Researcher: The target is a tail terminator protein: MSDVRVVGDPVPPVKAYLAAFWGARVRIADEVPDDWHVETDVPLIVVDDDGGPIDWPVKSDPLVRCGIYANGKQTAKNLRRITMGALLAEPIPGIAHIQRTGIGYVDARDPDTGADIASFTVTATVRTEVITV

The starting minibinder is: NKEEEKEALKELDKMFEKLMEIMSKLDDDDDDDIEDLEKEAEKQEKKLKGMKGEGGVKAAYRMVKIMIKVVKRMIEAKKQ

Modelled complex:
Amino acid sequence: MSDVRVVGDPVPPVKAYLAAFWGARVRIADEVPDDWHVETDVPLIVVDDDGGPIDWPVKSDPLVRCGIYANGKQTAKNLRRITMGALLAEPIPGIAHIQRTGIGYVDARDPDTGADIASFTVTATVRTEVITV
Amino acid sequence: NKEEEKEALKELDKMFEKLMEIMSKLDDDDDDDIEDLEKEAEKQEKKLKGMKGEGGVKAAYRMVKIMIKVVKRMIEAKKQ
């Protein structure tokens, strides 16, 4: 049995924070679920880790991308505004810091689901972790 | 008390739905409704100020508070 230091994963803490913030009003996932339907279900936020610089063995600064899927472009964009505000409003357990610069907005449409997508990225600082293997 | 928290969460859900409706209407190009939307947003803000954002309602209370701030900024931008 040994301990291993690994790069921190920002996705579970961000997902947990957004799930607490939105409750049942918005679904939070790390990929588009097969059973999600844009016309009948609550809006969806997909949280991804796009990677970033690593300051080993202390921390990393991954880009976290949140994609808001909704029925309607303006609904997706309004939910993006609120979601980004929520991430910047208070400390997130498991995240050391979210930088207030470098936020990127992308608008798109998902042909597979028919949803409008409004996404943003933030840089999250996470500490390295020790796990037992 | 659990019954008081349940009633507060129901009210916060209604406020959420109203605020989403206001944001949708603010996105329209029809500017003759802006004063009515502002009054409705102020009504939601007054309702929130009359509530305590403690215990089991804290997260929903915070969500509504942030939504109101966003709506007010949208209204200010629309008036320019």
């Amino acid at each position: 049995m040994s301990d291993v230091r690994v790069v921190g994963d920002p996705v579970p803490p961000v997902k947990a924070y957004l799930a607490a913030f939105w409750g049942a009003r918005v679904r939070i996932a790390d990929e588009v679920p097969d059973d999600w339907h844009v016309e009948t279900d609550v809006p969806l936020i997909v949280v991804d880790d796009d990677g970033g610089p690593i300051d080993w063995p202390v921390k990393s600064d991954p880009l976290v991308r949140c994609g808001i899927y909704a029925n309607g472009k303006q609904t997706a964009k309004n939910l993006r505004r609120i979601t980004m505000g929520a991430l910047l409003a208070e400390p997130i357990p498991g995240i050391a810091h979210i930088q207030r610069t470098g936020i990127g907005y992308v608008d798109a449409r998902d042909p597979d689901t028919g949803a409008d997508i409004a996404s943003f990225t933030v840089t999250a600082t996470v500490r390295t972790e020790v796990i037992t293997v | 008390n659990k019954e008081e928290e349940k009633e507060a969460l129901k009210e916060l859900d209604k406020m959420f739905e109203k605020l989403m409706e206001i944001m949708s209407k603010l996105d329209d190009d029809d500017d003759d409704d802006i004063e009515d939307l502002e009054k409705e947003a102020e009504k939601q803000e007054k309702k929130l100020k009359g509530m305590k954002g403690e215990g089991g309602v804290k997260a929903a209370y915070r969500m509504v508070k942030i939504m109101i701030k966003v709506v007010k900024r949208m209204i200010e931008a629309k008036k320019q």

Modeller: All structures and binding effects here are model predictions, so experiments might show something different.

Researcher: True or false: with Met63Ile, the binder no longer binds the target as well as the starting sequence.

Modeller: False; it is predicted to bind far better. On binder helix 3, Met63 touches target Phe21, Trp22 and Arg25, whereas isoleucine keeps only the aromatic pair. The compact side chain may let helix 1 settle closer: binder Met20 gains packing and a backbone hydrogen bond with target Asn78, and binder Met23 reaches target Arg81. This mutant becomes the parent sequence.

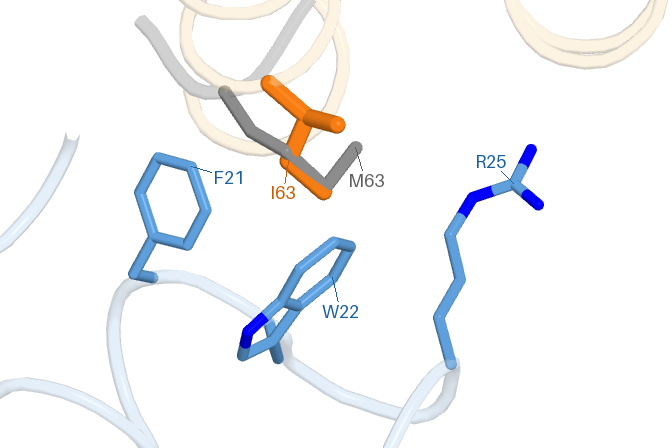
Met63Ile, with the old side chain gray, the new one orange, and target Phe21, Trp22 and Arg25 blue. The close-ups each come from a single predicted structure, whose polar contacts are dashed; the discussion ignores those that don't recur across predictions.

Researcher: Does the Arg62Lys mutant represent an improvement in binding?

Modeller: No; predicted binding is about the same, so arginine stays. Both helix 3 side chains form a salt bridge with target Glu90. Lysine also touches target Phe21, with no evident benefit.

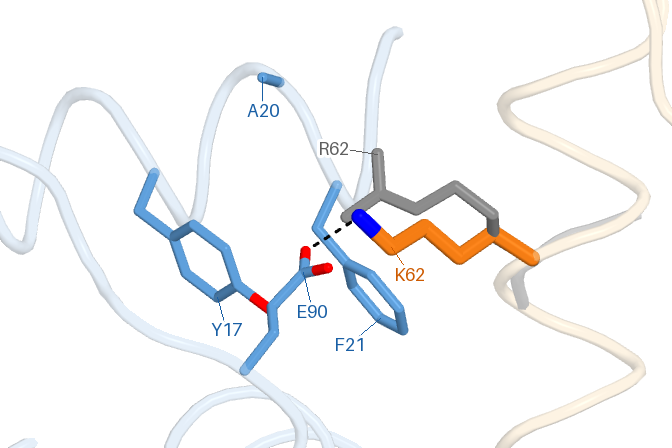
Arg62Lys with target Tyr17, Ala20, Phe21 and Glu90.

Researcher: Does the mutant combining Arg62Met and Val70Leu show enhanced affinity over the parent sequence?

Modeller: No, computed affinity is greatly diminished. Methionine loses the bridge to target Glu90, and binder position 70, also on helix 3, moves from target Arg81 to Asn78. The binder shifts, and its Met20 leaves target Asn78 for Pro43. This mutant alone cannot divide the blame between the edits.

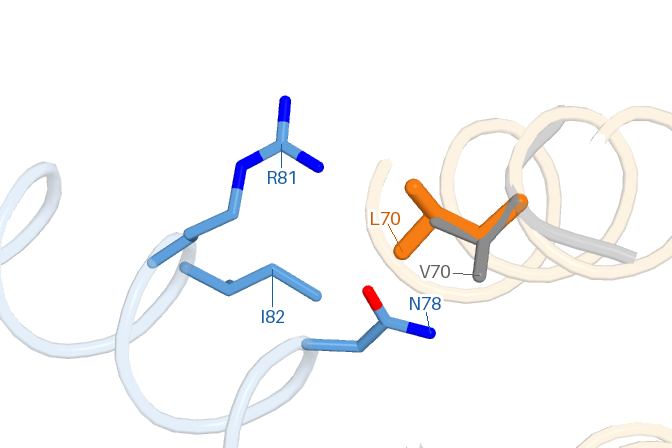
Val70Leu with target Asn78, Arg81 and Ile82, the old binder overlaid on the new pose.

Researcher: Would Ile63Leu be a step backward?

Modeller: Yes, predicted binding worsens sharply. Isoleucine rests against target Phe21 and Trp22, but with leucine the binder cannot be placed reliably. The two are isomers, so where the side chain branches may matter more than its size.

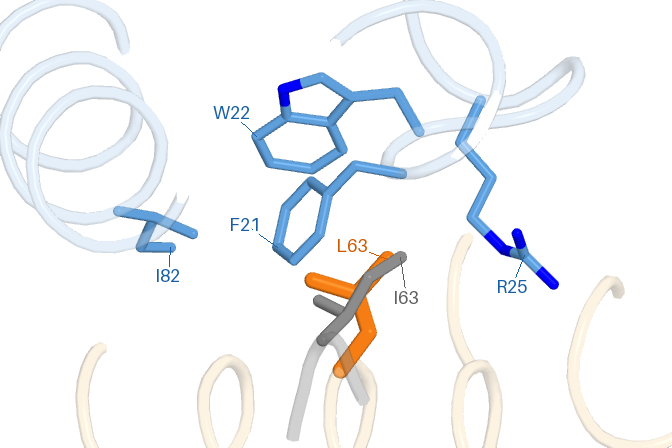
Ile63Leu with target Phe21, Trp22, Arg25 and Ile82.

Researcher: Can Met23Leu together with Ile66Phe be regarded as beneficial?

Modeller: No, the pair is modelled as highly detrimental. On binder helix 1, position 23 keeps target Asn78 but loses Arg81 and Ile82. On helix 3, position 66 keeps target Ile82 and Gly85 but loses Phe21. Leucine may lack reach, or the ring may fit poorly; their effects are not separated.

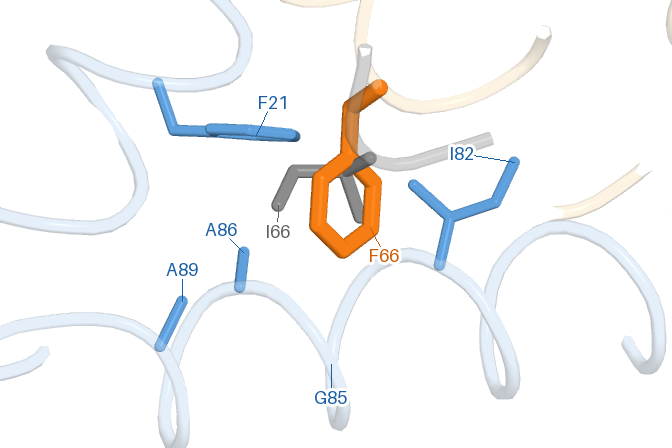
Ile66Phe with target Phe21, Ile82, Gly85, Ala86 and Ala89.

Researcher: Does Ala60Phe make this a better binder?

Modeller: No, a far worse one in the predictions. This helix 3 alanine has no lasting target contact, and the mutant has no dependable bound position. Contacts don't explain the loss, though a bulky ring might crowd its surroundings.

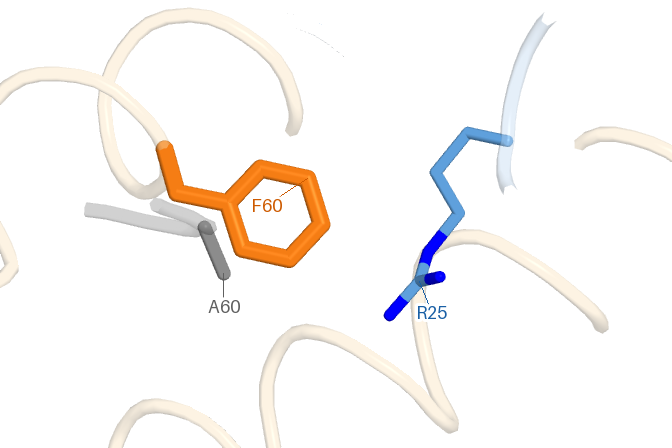
Ala60Phe with target Arg25.

Researcher: True or false: with Ser24Tyr, the binder no longer binds as well as the parent sequence.

Modeller: True, it is expected to bind less well. The helix 1 serine touches target Gln74 and hydrogen-bonds to Asn78. Tyrosine, probably too large for that spot, lies against target Asn71 and Thr75 instead. The binder moves, separating its Met20 from target Asn78 and its Met23 from target Arg81.

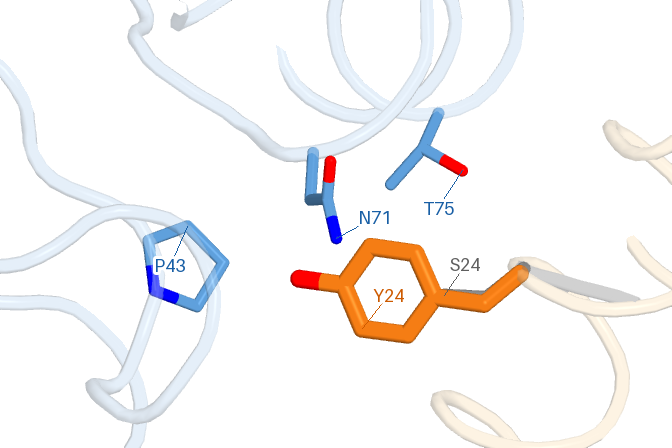
Ser24Tyr with target Pro43, Asn71 and Thr75, the old binder overlaid on the new pose.

Researcher: Does Ser24Asn represent an improvement?

Modeller: No, a large predicted regression. Asparagine keeps serine's partners and adds a backbone hydrogen bond with target Gln74. However, binder Met20 loses its hydrogen bond to target Asn78, and binder Asp27 stops packing against target Gln74. Even modest extra bulk seems to disturb the neighbours.

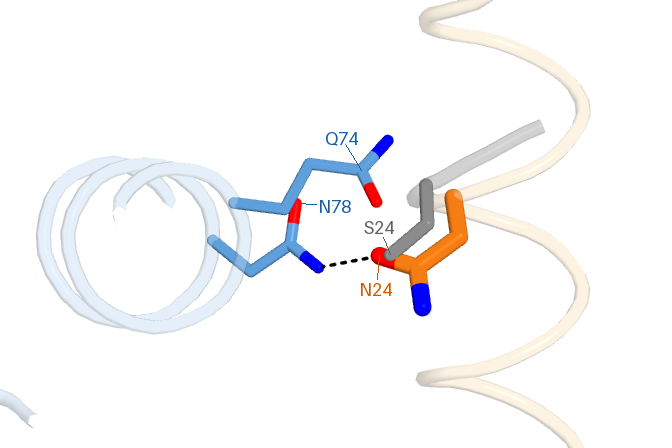
Ser24Asn with target Gln74 and Asn78.

Researcher: Does Arg62Met alone enhance affinity?

Modeller: No, predicted affinity falls steeply, and no convincing bound arrangement emerges. Neutral methionine cannot replace the salt bridge to target Glu90. Since lysine is tolerated, the positive charge probably matters.

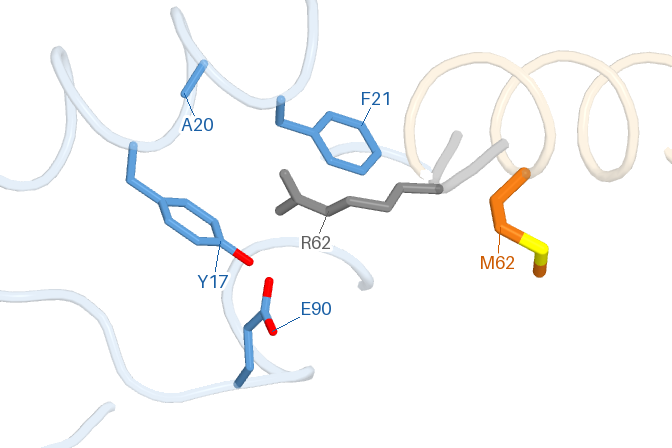
Arg62Met with target Tyr17, Ala20, Phe21 and Glu90.

Researcher: Would Ile63Thr be a step backward?

Modeller: No, the prediction is more like standing still, and isoleucine stays. Threonine keeps target Phe21, loses Trp22 and hydrogen-bonds to the backbone of target Ala20. The binder repositions, giving up some contacts with target Asn78, while its Phe16, Glu17 and Met20 gain target Phe21, Arg25 and Trp22, respectively. Threonine and isoleucine both branch at the beta carbon, unlike methionine and leucine, which may be what this position prefers.

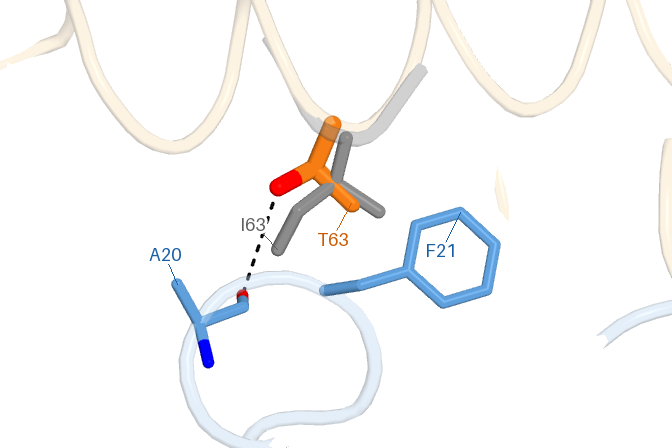
Ile63Thr with target Ala20 and Phe21, the old binder overlaid on the new pose.

Researcher: Can Asp27Glu be regarded as beneficial for engaging the target?

Modeller: No, it is predicted to be detrimental. The helix 1 aspartate hydrogen-bonds to target Gln74 and forms salt bridges with Lys77 and Arg81. Glutamate still touches Gln74 and pairs with Arg81, but loses the hydrogen bond and the Lys77 bridge. Its extra carbon likely carries the charge out of position.

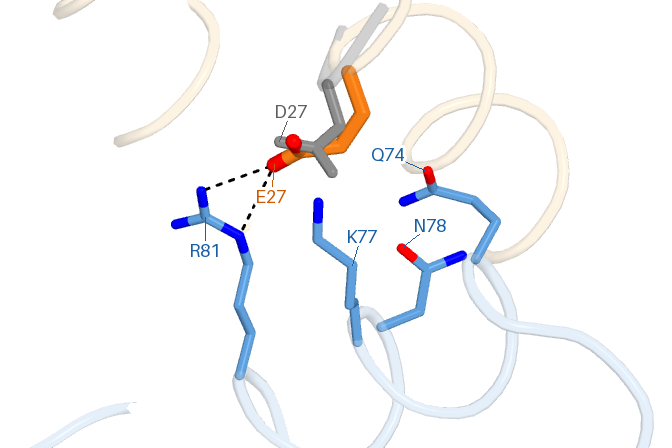
Asp27Glu with target Gln74, Lys77, Asn78 and Arg81.

Researcher: Does Met74Glu make this a better binder?

Modeller: No, a much worse one, as modelled. The helix 3 methionine lies against target Arg81. Glutamate forms a salt bridge with that arginine, but binder Asp27 loses its own, suggesting that the two acids compete for one partner.

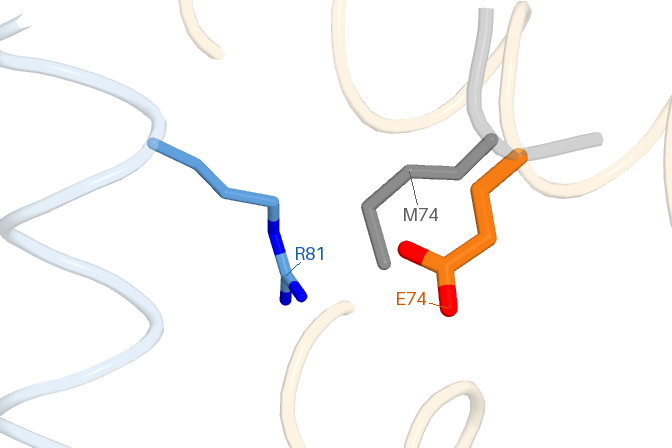
Met74Glu with target Arg81.

Researcher: True or false: with Phe16Tyr and Ile66Val, the binder no longer binds as well as the parent sequence.

Modeller: False; predicted binding is better, and both edits join the parent sequence. On binder helix 1, position 16 keeps target Arg25 but releases Trp22. Binder position 66 keeps target Phe21 and Gly85 and trades Ile82 for Ala86. Smaller valine may sit more comfortably against that helix, but neither edit can be credited alone.

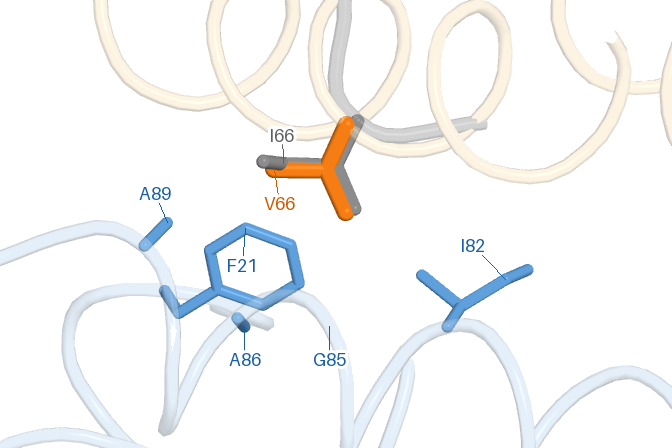
Ile66Val with target Phe21, Ile82, Gly85, Ala86 and Ala89.

Researcher: Does Ser24Asn represent an improvement on this new parent sequence?

Modeller: No, a computed regression again. Asparagine adds the same backbone hydrogen bond with target Gln74, and binder Arg62 gains contact with target Phe21. Yet binder Met20 and Asp27 lose their hydrogen bonds to target Asn78 and Gln74, respectively, which apparently costs more.

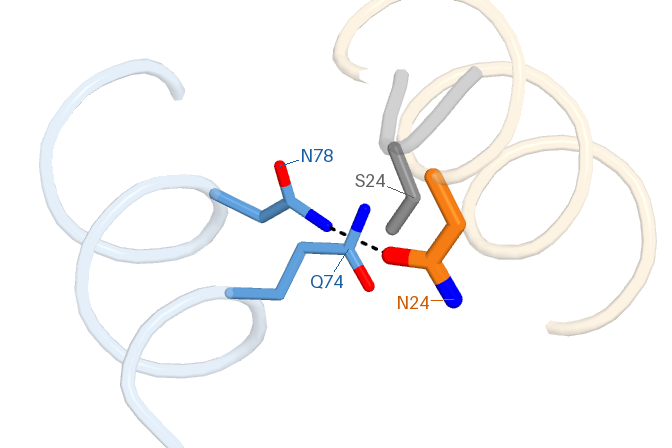
Ser24Asn with target Gln74 and Asn78.

Researcher: Does the Ala77Glu mutant show enhanced affinity?

Modeller: Yes, predicted affinity is enhanced, making this the parent sequence. The helix 3 alanine has no stable target contact, and glutamate only grazes target Arg81, while binder Arg62 loses a hydrogen bond to target Tyr17. These contacts hardly explain the gain; longer-range attraction to the arginine is one possibility.

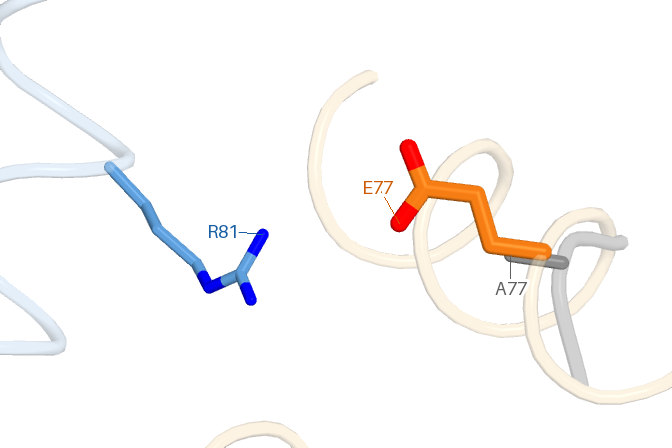
Ala77Glu with target Arg81.

Researcher: Would Val70Arg be a step backward?

Modeller: Yes, modelled binding worsens greatly. Valine rests against target Arg81, whereas the mutant cannot be placed with confidence. A long, positive side chain there plausibly brings both crowding and repulsion.

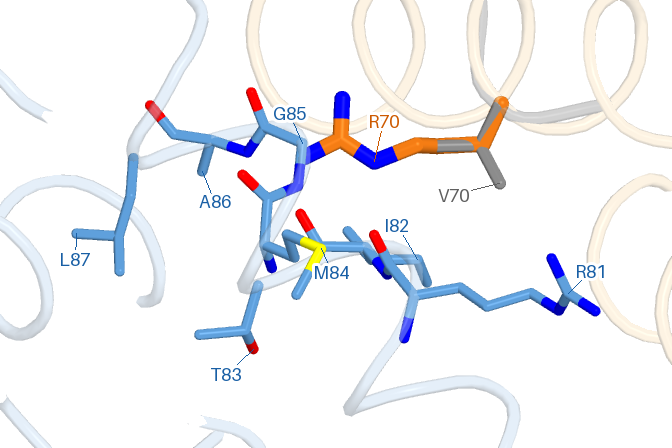
Val70Arg with target Arg81 through Leu87, the mutant overlaid on the earlier design's pose.

Researcher: Which design is best overall?

Modeller: The one carrying Phe16Tyr, Met63Ile, Ile66Val and Ala77Glu. It has a confidently modelled interface and is predicted to bind far better than the start: NKEEEKEALKELDKMYEKLMEIMSKLDDDDDDDIEDLEKEAEKQEKKLKGMKGEGGVKAAYRIVKVMIKVVKRMIEEKKQ

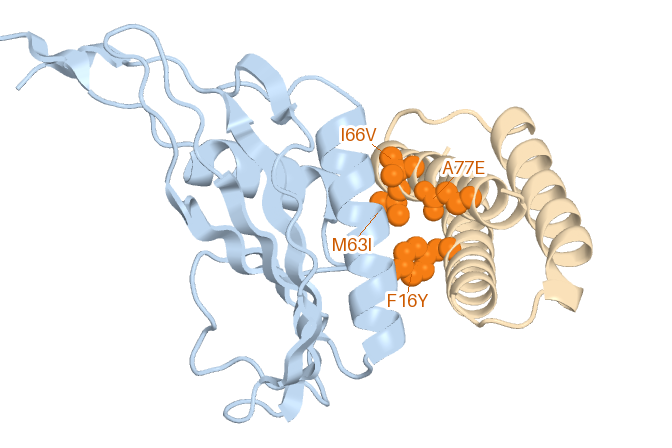
The final complex, with the target pale blue, the binder pale orange and the changed side chains as orange spheres.

Researcher: What does this target want from a binder?

Modeller: The predictions favor two helices that combine hydrophobic packing with well-placed polar groups. On binder helix 3, they favor a positive charge at 62 for target Glu90 and a beta-branched residue at 63 beside target Phe21. Binder Val66 covers target Phe21, Gly85 and Ala86, and binder Met67 meets target Ile82. Target Arg81 is best served by nonpolar Val70 and Met74 on the binder, with glutamate farther along at 77.

On binder helix 1, Asp13 and Tyr16 engage target Arg25, while binder Met20 and Met23 lie against target Asn78. The predictions favor short polar side chains next: serine at 24 for target Asn78, and aspartate at 27 for target Gln74 and Arg81.

They argue against enlarging binder positions 24, 27 or 60, removing the charge at 62, and placing leucine or methionine at 63, arginine at 70 or glutamate at 74. A new hydrogen bond or salt bridge can be a poor trade when it displaces those already formed around target Asn78 and Arg81.